Designing a minibinder against a bacterial DinB family protein

How can a small protein complement a surface that mixes exposed greasy side chains with acids and bases? This site on a bacterial DinB family protein, formed by helices and nearby loops, poses that problem: covering nonpolar patches is rewarding, but burying a charge without a partner is costly. The binder has 65 residues and two helices.

Target sequence: MELRDWILDDLELVHTRISKQVLGIVPSERWHEQVDGGGSTIVTVLWHLSRHIDVGFNAVLLGGDEILGEWASRLSDRDVSGGPGLAEAGDTDVVDTLDPEAVAGYWDALMTGVRAWAPEADLSVLDTVPDSAAGLARVGVPEDGYPWLYKMWSGQKGAFYLRWETIGHGITHLGEMVSIRNRMGLSPF

Starting binder: MREEYTESDRIADELLEIMYQIYREAREVIEEAEANGDDEGAEEVRQRFLELYEIFRGILHILRR

The predicted pose of the binder on its target:
Amino acid sequence: MELRDWILDDLELVHTRISKQVLGIVPSERWHEQVDGGGSTIVTVLWHLSRHIDVGFNAVLLGGDEILGEWASRLSDRDVSGGPGLAEAGDTDVVDTLDPEAVAGYWDALMTGVRAWAPEADLSVLDTVPDSAAGLARVGVPEDGYPWLYKMWSGQKGAFYLRWETIGHGITHLGEMVSIRNRMGLSPF
Amino acid sequence: MREEYTESDRIADELLEIMYQIYREAREVIEEAEANGDDEGAEEVRQRFLELYEIFRGILHILRR
Repeated sequence: MELRDWILDDLELVHTRISKQVLGIVPSERWHEQVDGGGSTIVTVLWHLSRHIDVGFNAVLLGGDEILGEWASRLSDRDVSGGPGLAEAGDTDVVDTLDPEAVAGYWDALMTGVRAWAPEADLSVLDTVPDSAAGLARVGVPEDGYPWLYKMWSGQKGAFYLRWETIGHGITHLGEMVSIRNRMGLSPF
Repeated sequence: MREEYTESDRIADELLEIMYQIYREAREVIEEAEANGDDEGAEEVRQRFLELYEIFRGILHILRR
């Protein structure tokens, strides 16, 4: 199996399992619910994952702009640009206003875009070290508010933004959302 | 109506929760190491977790079938 096929299989796994086993089971009106036992909410986790994919893939790996701008007015009446969502917690004044259907659409558009890019991509970009500080600055992530993210992404190869920030991070948060769904009493098993 | 779920889907569901718990434990160790200025130790734990993650990812692909 070639590297391209591995990447495509992994992207499909993340995309379809989140959609089927979480978003297709948990009603969107419960995505803001923090269940007994604490932890995060479905909307918070999906928003957080989506922001990392958008900034990591679109802004850093591809050197372009986020797709967030197309979604911003549907996501919230608050300013969603810059730092919101990049930390796993916080930004409650933004997160509490997020429209669940818009977050799902935003995430779906991101995964669709990455999966559309991969079949024709020049995979040598995965061995380069993108200028992550420039990408973060371009999308308005302030270093003084997010020094941990600037540090974490400094020196990372292009592959990091697919292998970890999209796929590994995606599977990890899939497990988190499966746990939330199960604590809601919505396990299909 | 509800999608039909297989036994492999059920097992994958359980493995996903276990992997998330392992991630949380690894995050706690990494955060403690960084708070103590042990950036090299934090990076070592990060690499061990990524190695374990690769094995887990392979299992998820087998269970998808």

All structures and binding outcomes here are computed, not measured in the lab. Each trial changes the best design so far and is compared with it. Changes always refer to the binder, and target residues are marked as such.

1. Q: What does R27M+H61R do to the starting design? A: Predicted affinity is about the same, so the starting design stays. M27 gives up a salt bridge to target E88. Meanwhile, R61 trades histidine's hydrogen bond to target D10 for salt bridges with target D9 and D10. The loss and gain may cancel, or both may be minor.

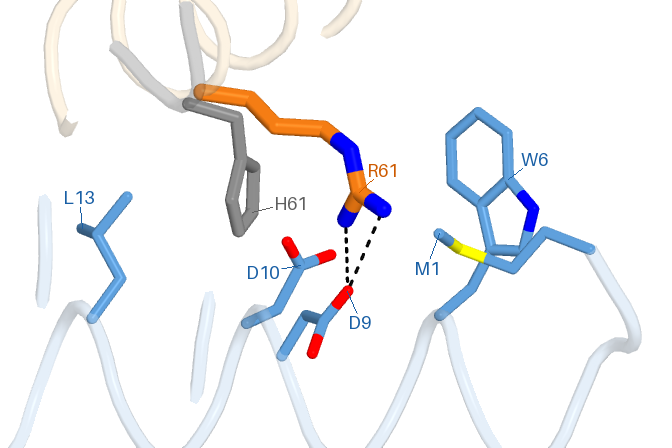
H61R near target D9, D10 and L13, with the old side chain gray, the new one orange and target residues blue. The close-ups each come from a single predicted structure, whose polar contacts are dashed; the description keeps to bonds found in a majority of the models.

2. Q: How does Y23W+E54W fare? A: It is expected to be a weaker binder and is dropped. W23 still lies against target W164 and T172 but lacks tyrosine's hydrogen bond to target E88. W54 touches target R163 without glutamate's salt bridge. Extra aromatic bulk seems a poor substitute for these polar pairings.

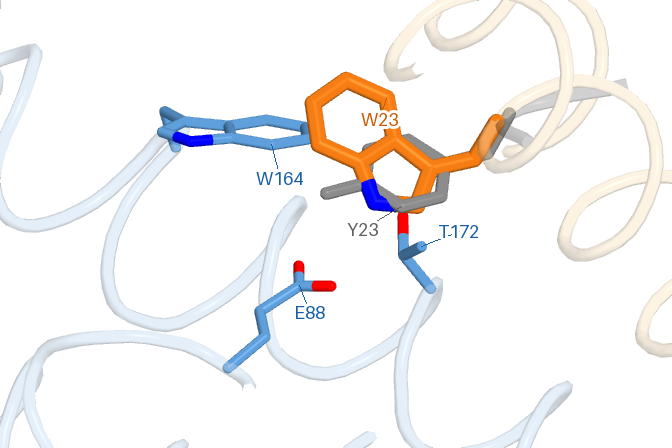
Y23W beside target E88, W164 and T172.

3. Q: What follows from D13F+F49M? A: Predicted affinity is far lower, and the pair is discarded. F13 reaches target Q21, P188 and F189, but cannot form aspartate's salt bridge with target R181. M49 loses the hold that the phenylalanine ring had on target W164. Either loss could explain the drop.

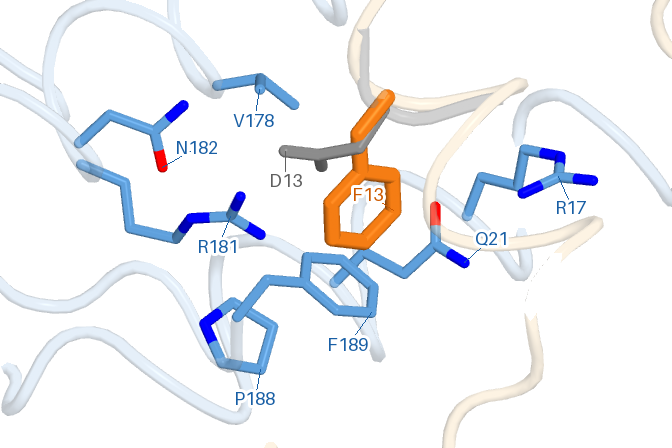
D13F among target Q21, R181, P188 and F189.

4. Q: Does Y5N+R27A make a difference? A: Computed binding hardly moves, and neither change is kept. N5, in the binder's opening loop, still meets target P188 and F189 but leaves target K20. A27 cannot reach target E88. That salt bridge has again gone at no net cost, suggesting it is dispensable.

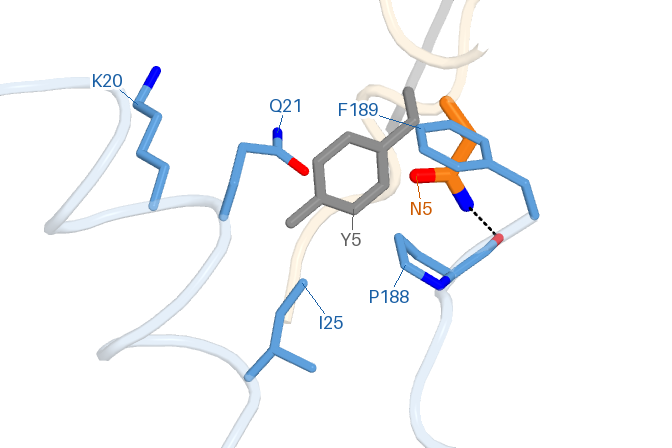
Y5N near target K20, P188 and F189.

5. Q: How about Y20R+R57L? A: The pair underperforms in silico and is set aside. In the first helix, R20 replaces tyrosine's hydrogen bond to target E176 with a salt bridge, but loses contact with target T172. In the second, L57 touches target I171 but forfeits the salt bridge to target D10. The new charge pair apparently cannot cover these losses.

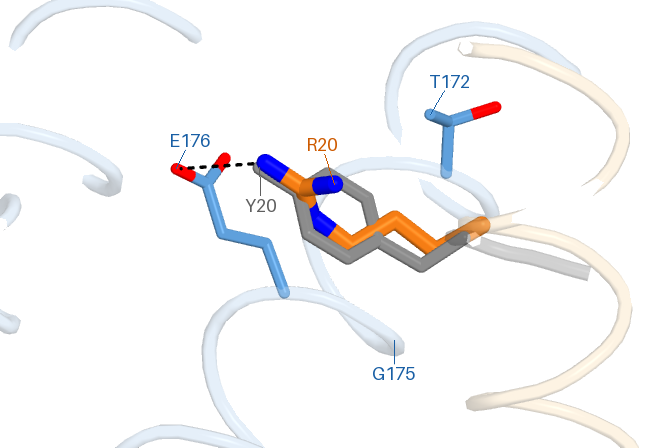
Y20R beside target T172, G175 and E176.

6. Q: What comes of L16A+H61R? A: This is expected to be a stronger binder and becomes the best design so far. A16 still touches target L174, with less bulk. R61 leaves target L13, rests against target W6 and forms a salt bridge with target D10. Binder D13 also gains a hydrogen bond to target Q21. The smaller residue may let the helix settle differently, though neither change is tested alone.

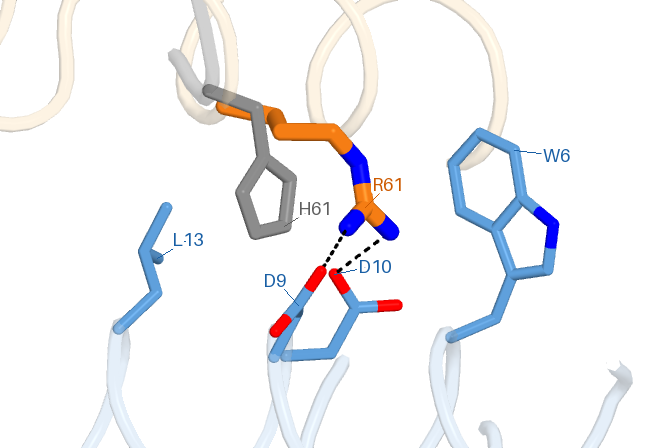
H61R near target W6, D9, D10 and L13.

7. Q: What is the effect of R57Q+L60H? A: Predicted affinity is essentially level, so neither is carried forward. Q57 keeps a hydrogen bond to target D10 in place of a salt bridge, and H60 touches target L13 and I171 as leucine does. With R61 also able to pair with that aspartate, a charge at 57 may be optional.

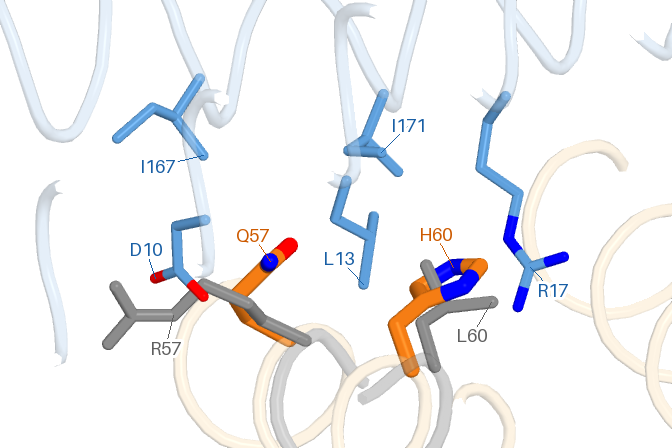
R57Q+L60H around target D10, L13 and I171.

8. Q: Where does Y53F+R61H lead? A: It performs about equally in silico and is not adopted. F53 still covers target I167, G168 and I171, without the hydroxyl that bonds to the glycine's backbone. H61 returns to hydrogen bonding with target D10. Neither that hydroxyl nor the arginine looks essential.

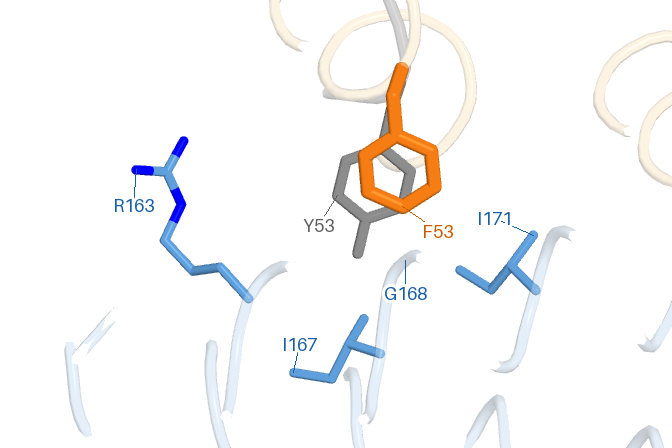
Y53F beside target I167, G168 and I171.

9. Q: And A16L+R57K? A: The computed effect is neutral, leaving the best design so far in place. L16 touches target L174 as alanine does, while K57 preserves the salt bridge to target D10. Since leucine returns without a net penalty, the contacts leave trial 6's gain unexplained.

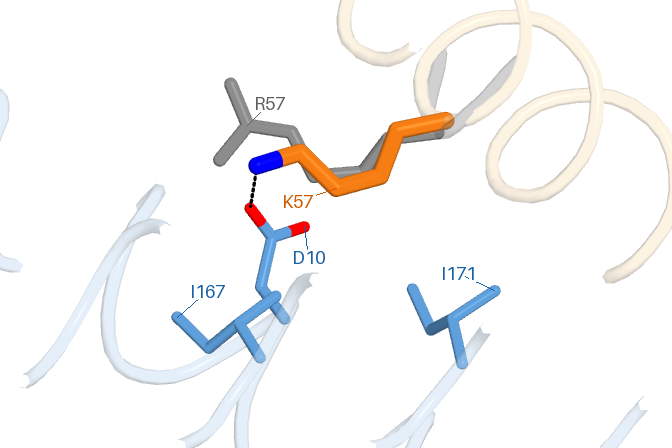
R57K near target D10, I167 and I171.

10. Q: What happens with R2K+Y53N? A: The pair is computed to be favorable, and both changes are carried forward. Neither residue at position 2 holds a lasting contact. N53 sheds the ring's contacts with target I167 and I171, keeps the hydrogen bond to the backbone of target G168 and adds one to target T172. Binder R57 now reaches target I167. A compact amide plausibly suits the exposed backbone at a glycine, although K2 may contribute.

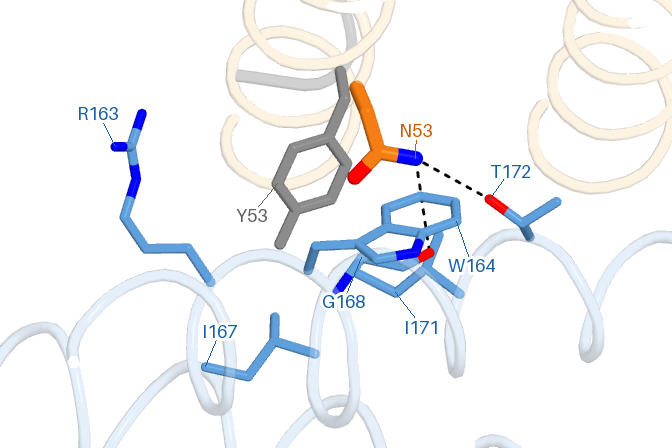
Y53N among target I167, G168, I171 and T172.

11. Q: How does D13N+A16K+E34Q compare? A: It is expected to be a far weaker binder and is rejected. No reliable bound arrangement emerges, so the new contacts are unknown. Beforehand, D13 pairs with target R181, A16 touches target L174, and E34 only grazes target K151. Removing the acid, or placing a long cation against a leucine, could be responsible.

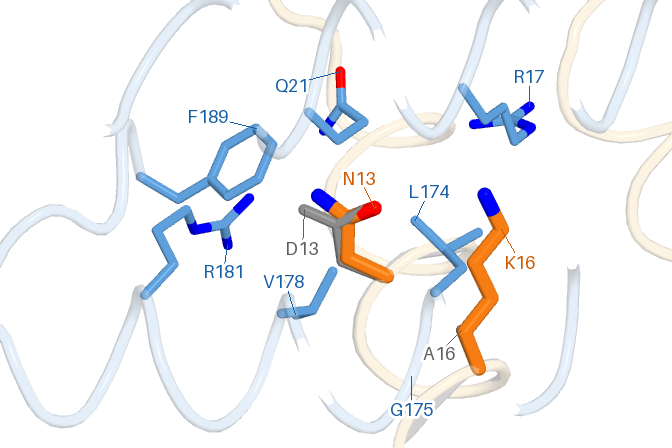
A16K+D13N laid onto the earlier design's pose, near target R17, Q21, L174 and R181.

12. Q: What does R10M+Y20S bring? A: Predicted affinity is lower, so the pair is dropped. M10 leans on target F189 just as arginine does. S20 touches only target G175, losing tyrosine's contact with target T172 and its hydrogen bond to target E176. Serine is probably too short to span this stretch of helix.

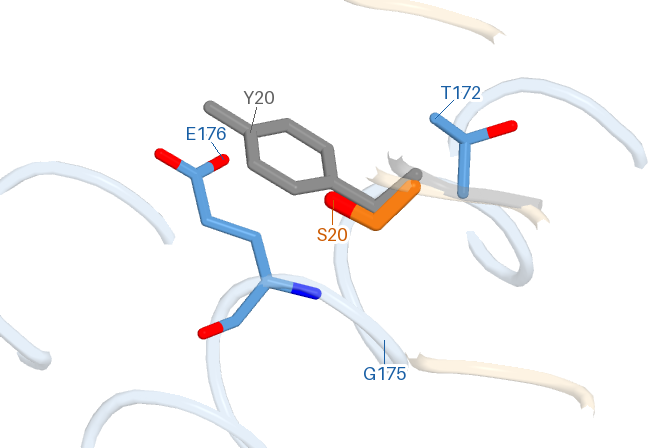
Y20S beside target T172, G175 and E176.

13. Q: What about Y20F+L60P? A: These changes are computed to be unfavorable and are not kept. F20 lies over target G175 and E176 but loses the hydrogen bond and the contact with target T172. P60 abandons target L13 and I171, and proline may also distort the binder's second helix, so the missing hydroxyl cannot take all the blame.

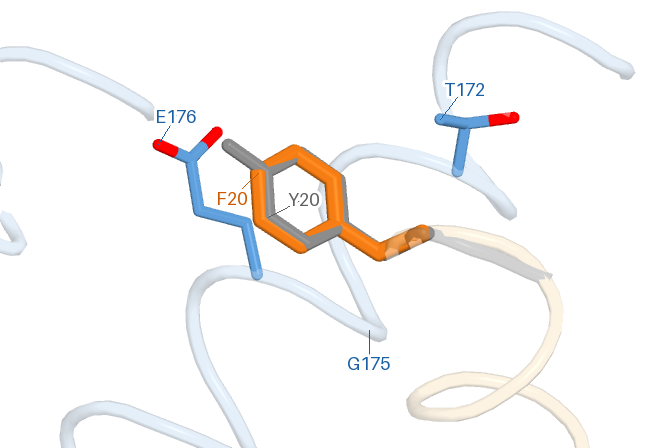
Y20F near target T172, G175 and E176.

14. Q: How does Y5I+R10V+N53H turn out? A: It underperforms in silico, and the best design so far stands. I5 retains target P188 and F189 but loses target K20, Q21 and I25. V10 still touches target F189. H53 keeps asparagine's hydrogen bonds while adding bulk against target W164 and I171. Crowding there is possible, as is a cost from the lost ring at 5, though trial 4 tolerates that loss.

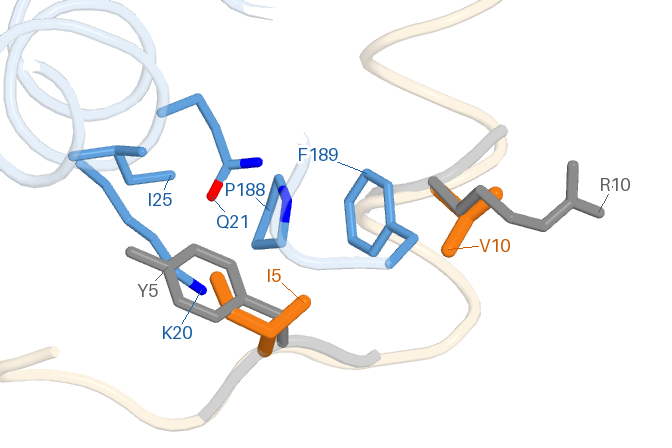
Y5I+R10V around target K20, I25, P188 and F189.

15. Q: What results from Y5F+R64Q? A: Predicted affinity is much the same, and the pair is left behind. F5 keeps tyrosine's nonpolar contacts, giving up its hydrogen bond to the backbone of target K20. At the second helix's end, Q64 swaps a hydrogen bond to the backbone of target D9 for bonds to target T16 and R17. The hydroxyl at 5 appears unnecessary.

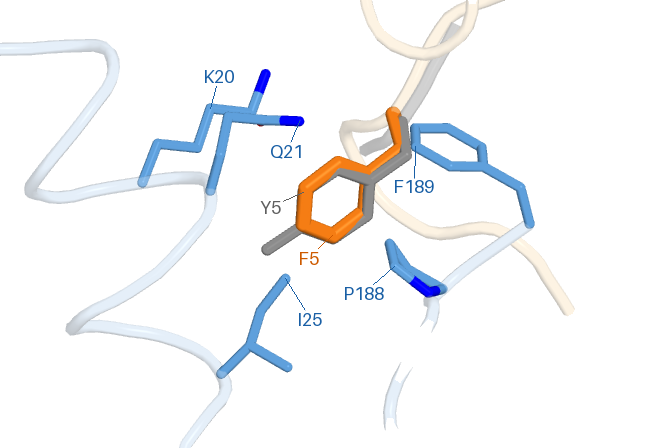
Y5F among target K20, Q21, I25, P188 and F189.

16. Q: How does A16L+E17I+R27M do? A: It comes out roughly even in silico and is not retained. L16 again touches target L174. I17 sits against target V178 and S179 as glutamate does, minus the hydrogen bond to target N182. M27 loses the salt bridge to target E88. Both polar links appear expendable.

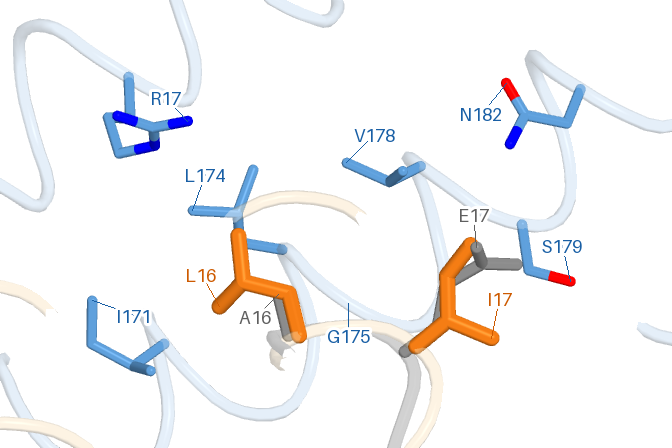
E17I+A16L near target L174, V178, S179 and N182.

17. Q: What is the result of E4G+Y5F+R64W? A: The variant outperforms in silico, and all three changes are kept. G4 preserves a backbone hydrogen bond to target K20, and F5 still nestles against target K20, I25, P188 and F189. W64 gives up arginine's bond to target D9 but spreads across target L13, R17, Q21 and L174, the last of which binder A16 no longer touches. Binder K2 gains a backbone hydrogen bond with target P188. The broad indole is a plausible source of the gain, though glycine's flexibility may help too.

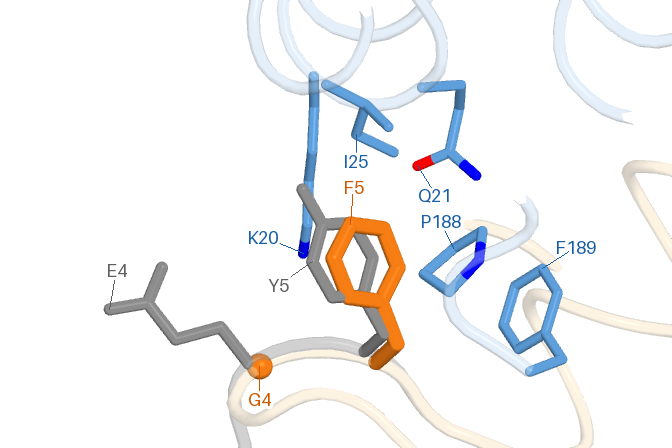
Y5F+E4G around target K20, I25, P188 and F189.

The best design overall comes from trial 17 and carries R2K+E4G+Y5F+L16A+Y53N+H61R+R64W. Its modelled interface is confident, and its predicted affinity is far higher than the starting design's.

Final binder: MKEGFTESDRIADELAEIMYQIYREAREVIEEAEANGDDEGAEEVRQRFLELNEIFRGILRILWR

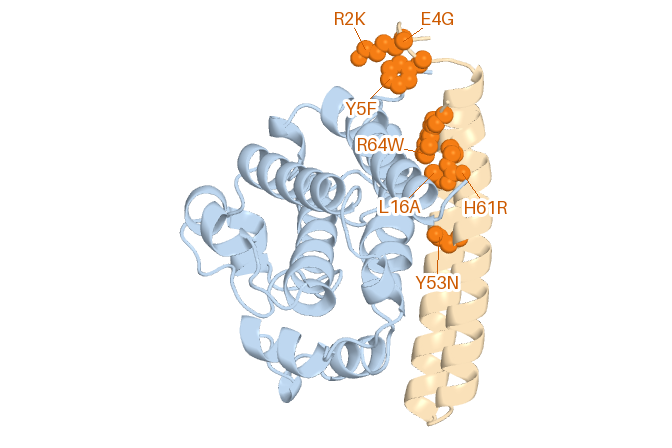
The whole final complex, with the target pale blue, the binder pale orange and side chains that differ from the start as orange spheres.

What does this target want? Because changes come in groups, each preference is an inference. The predictions favor an aspartate at binder position 13 facing target R181, and a tyrosine at 20 spanning target T172, G175 and E176; every variant replacing either is computed to be worse. They also favor keeping Y23 and F49 against target W164, and E54 paired with target R163.

The predicted gains come with a small polar residue at 53 by target G168 and T172, a large aromatic at 64 over target L13 and L174, and the combination of A16 with R61. Phenylalanine at 5 suits the patch around target P188 and F189. Positions 57 and 61 accept either cations or neutral hydrogen bond donors toward target D10, and positions 17 and 27 appear forgiving.

The predictions argue against trading the polar pairings at 13, 23 and 54 for aromatic bulk, and suggest caution with lysine at 16 and proline within the second helix.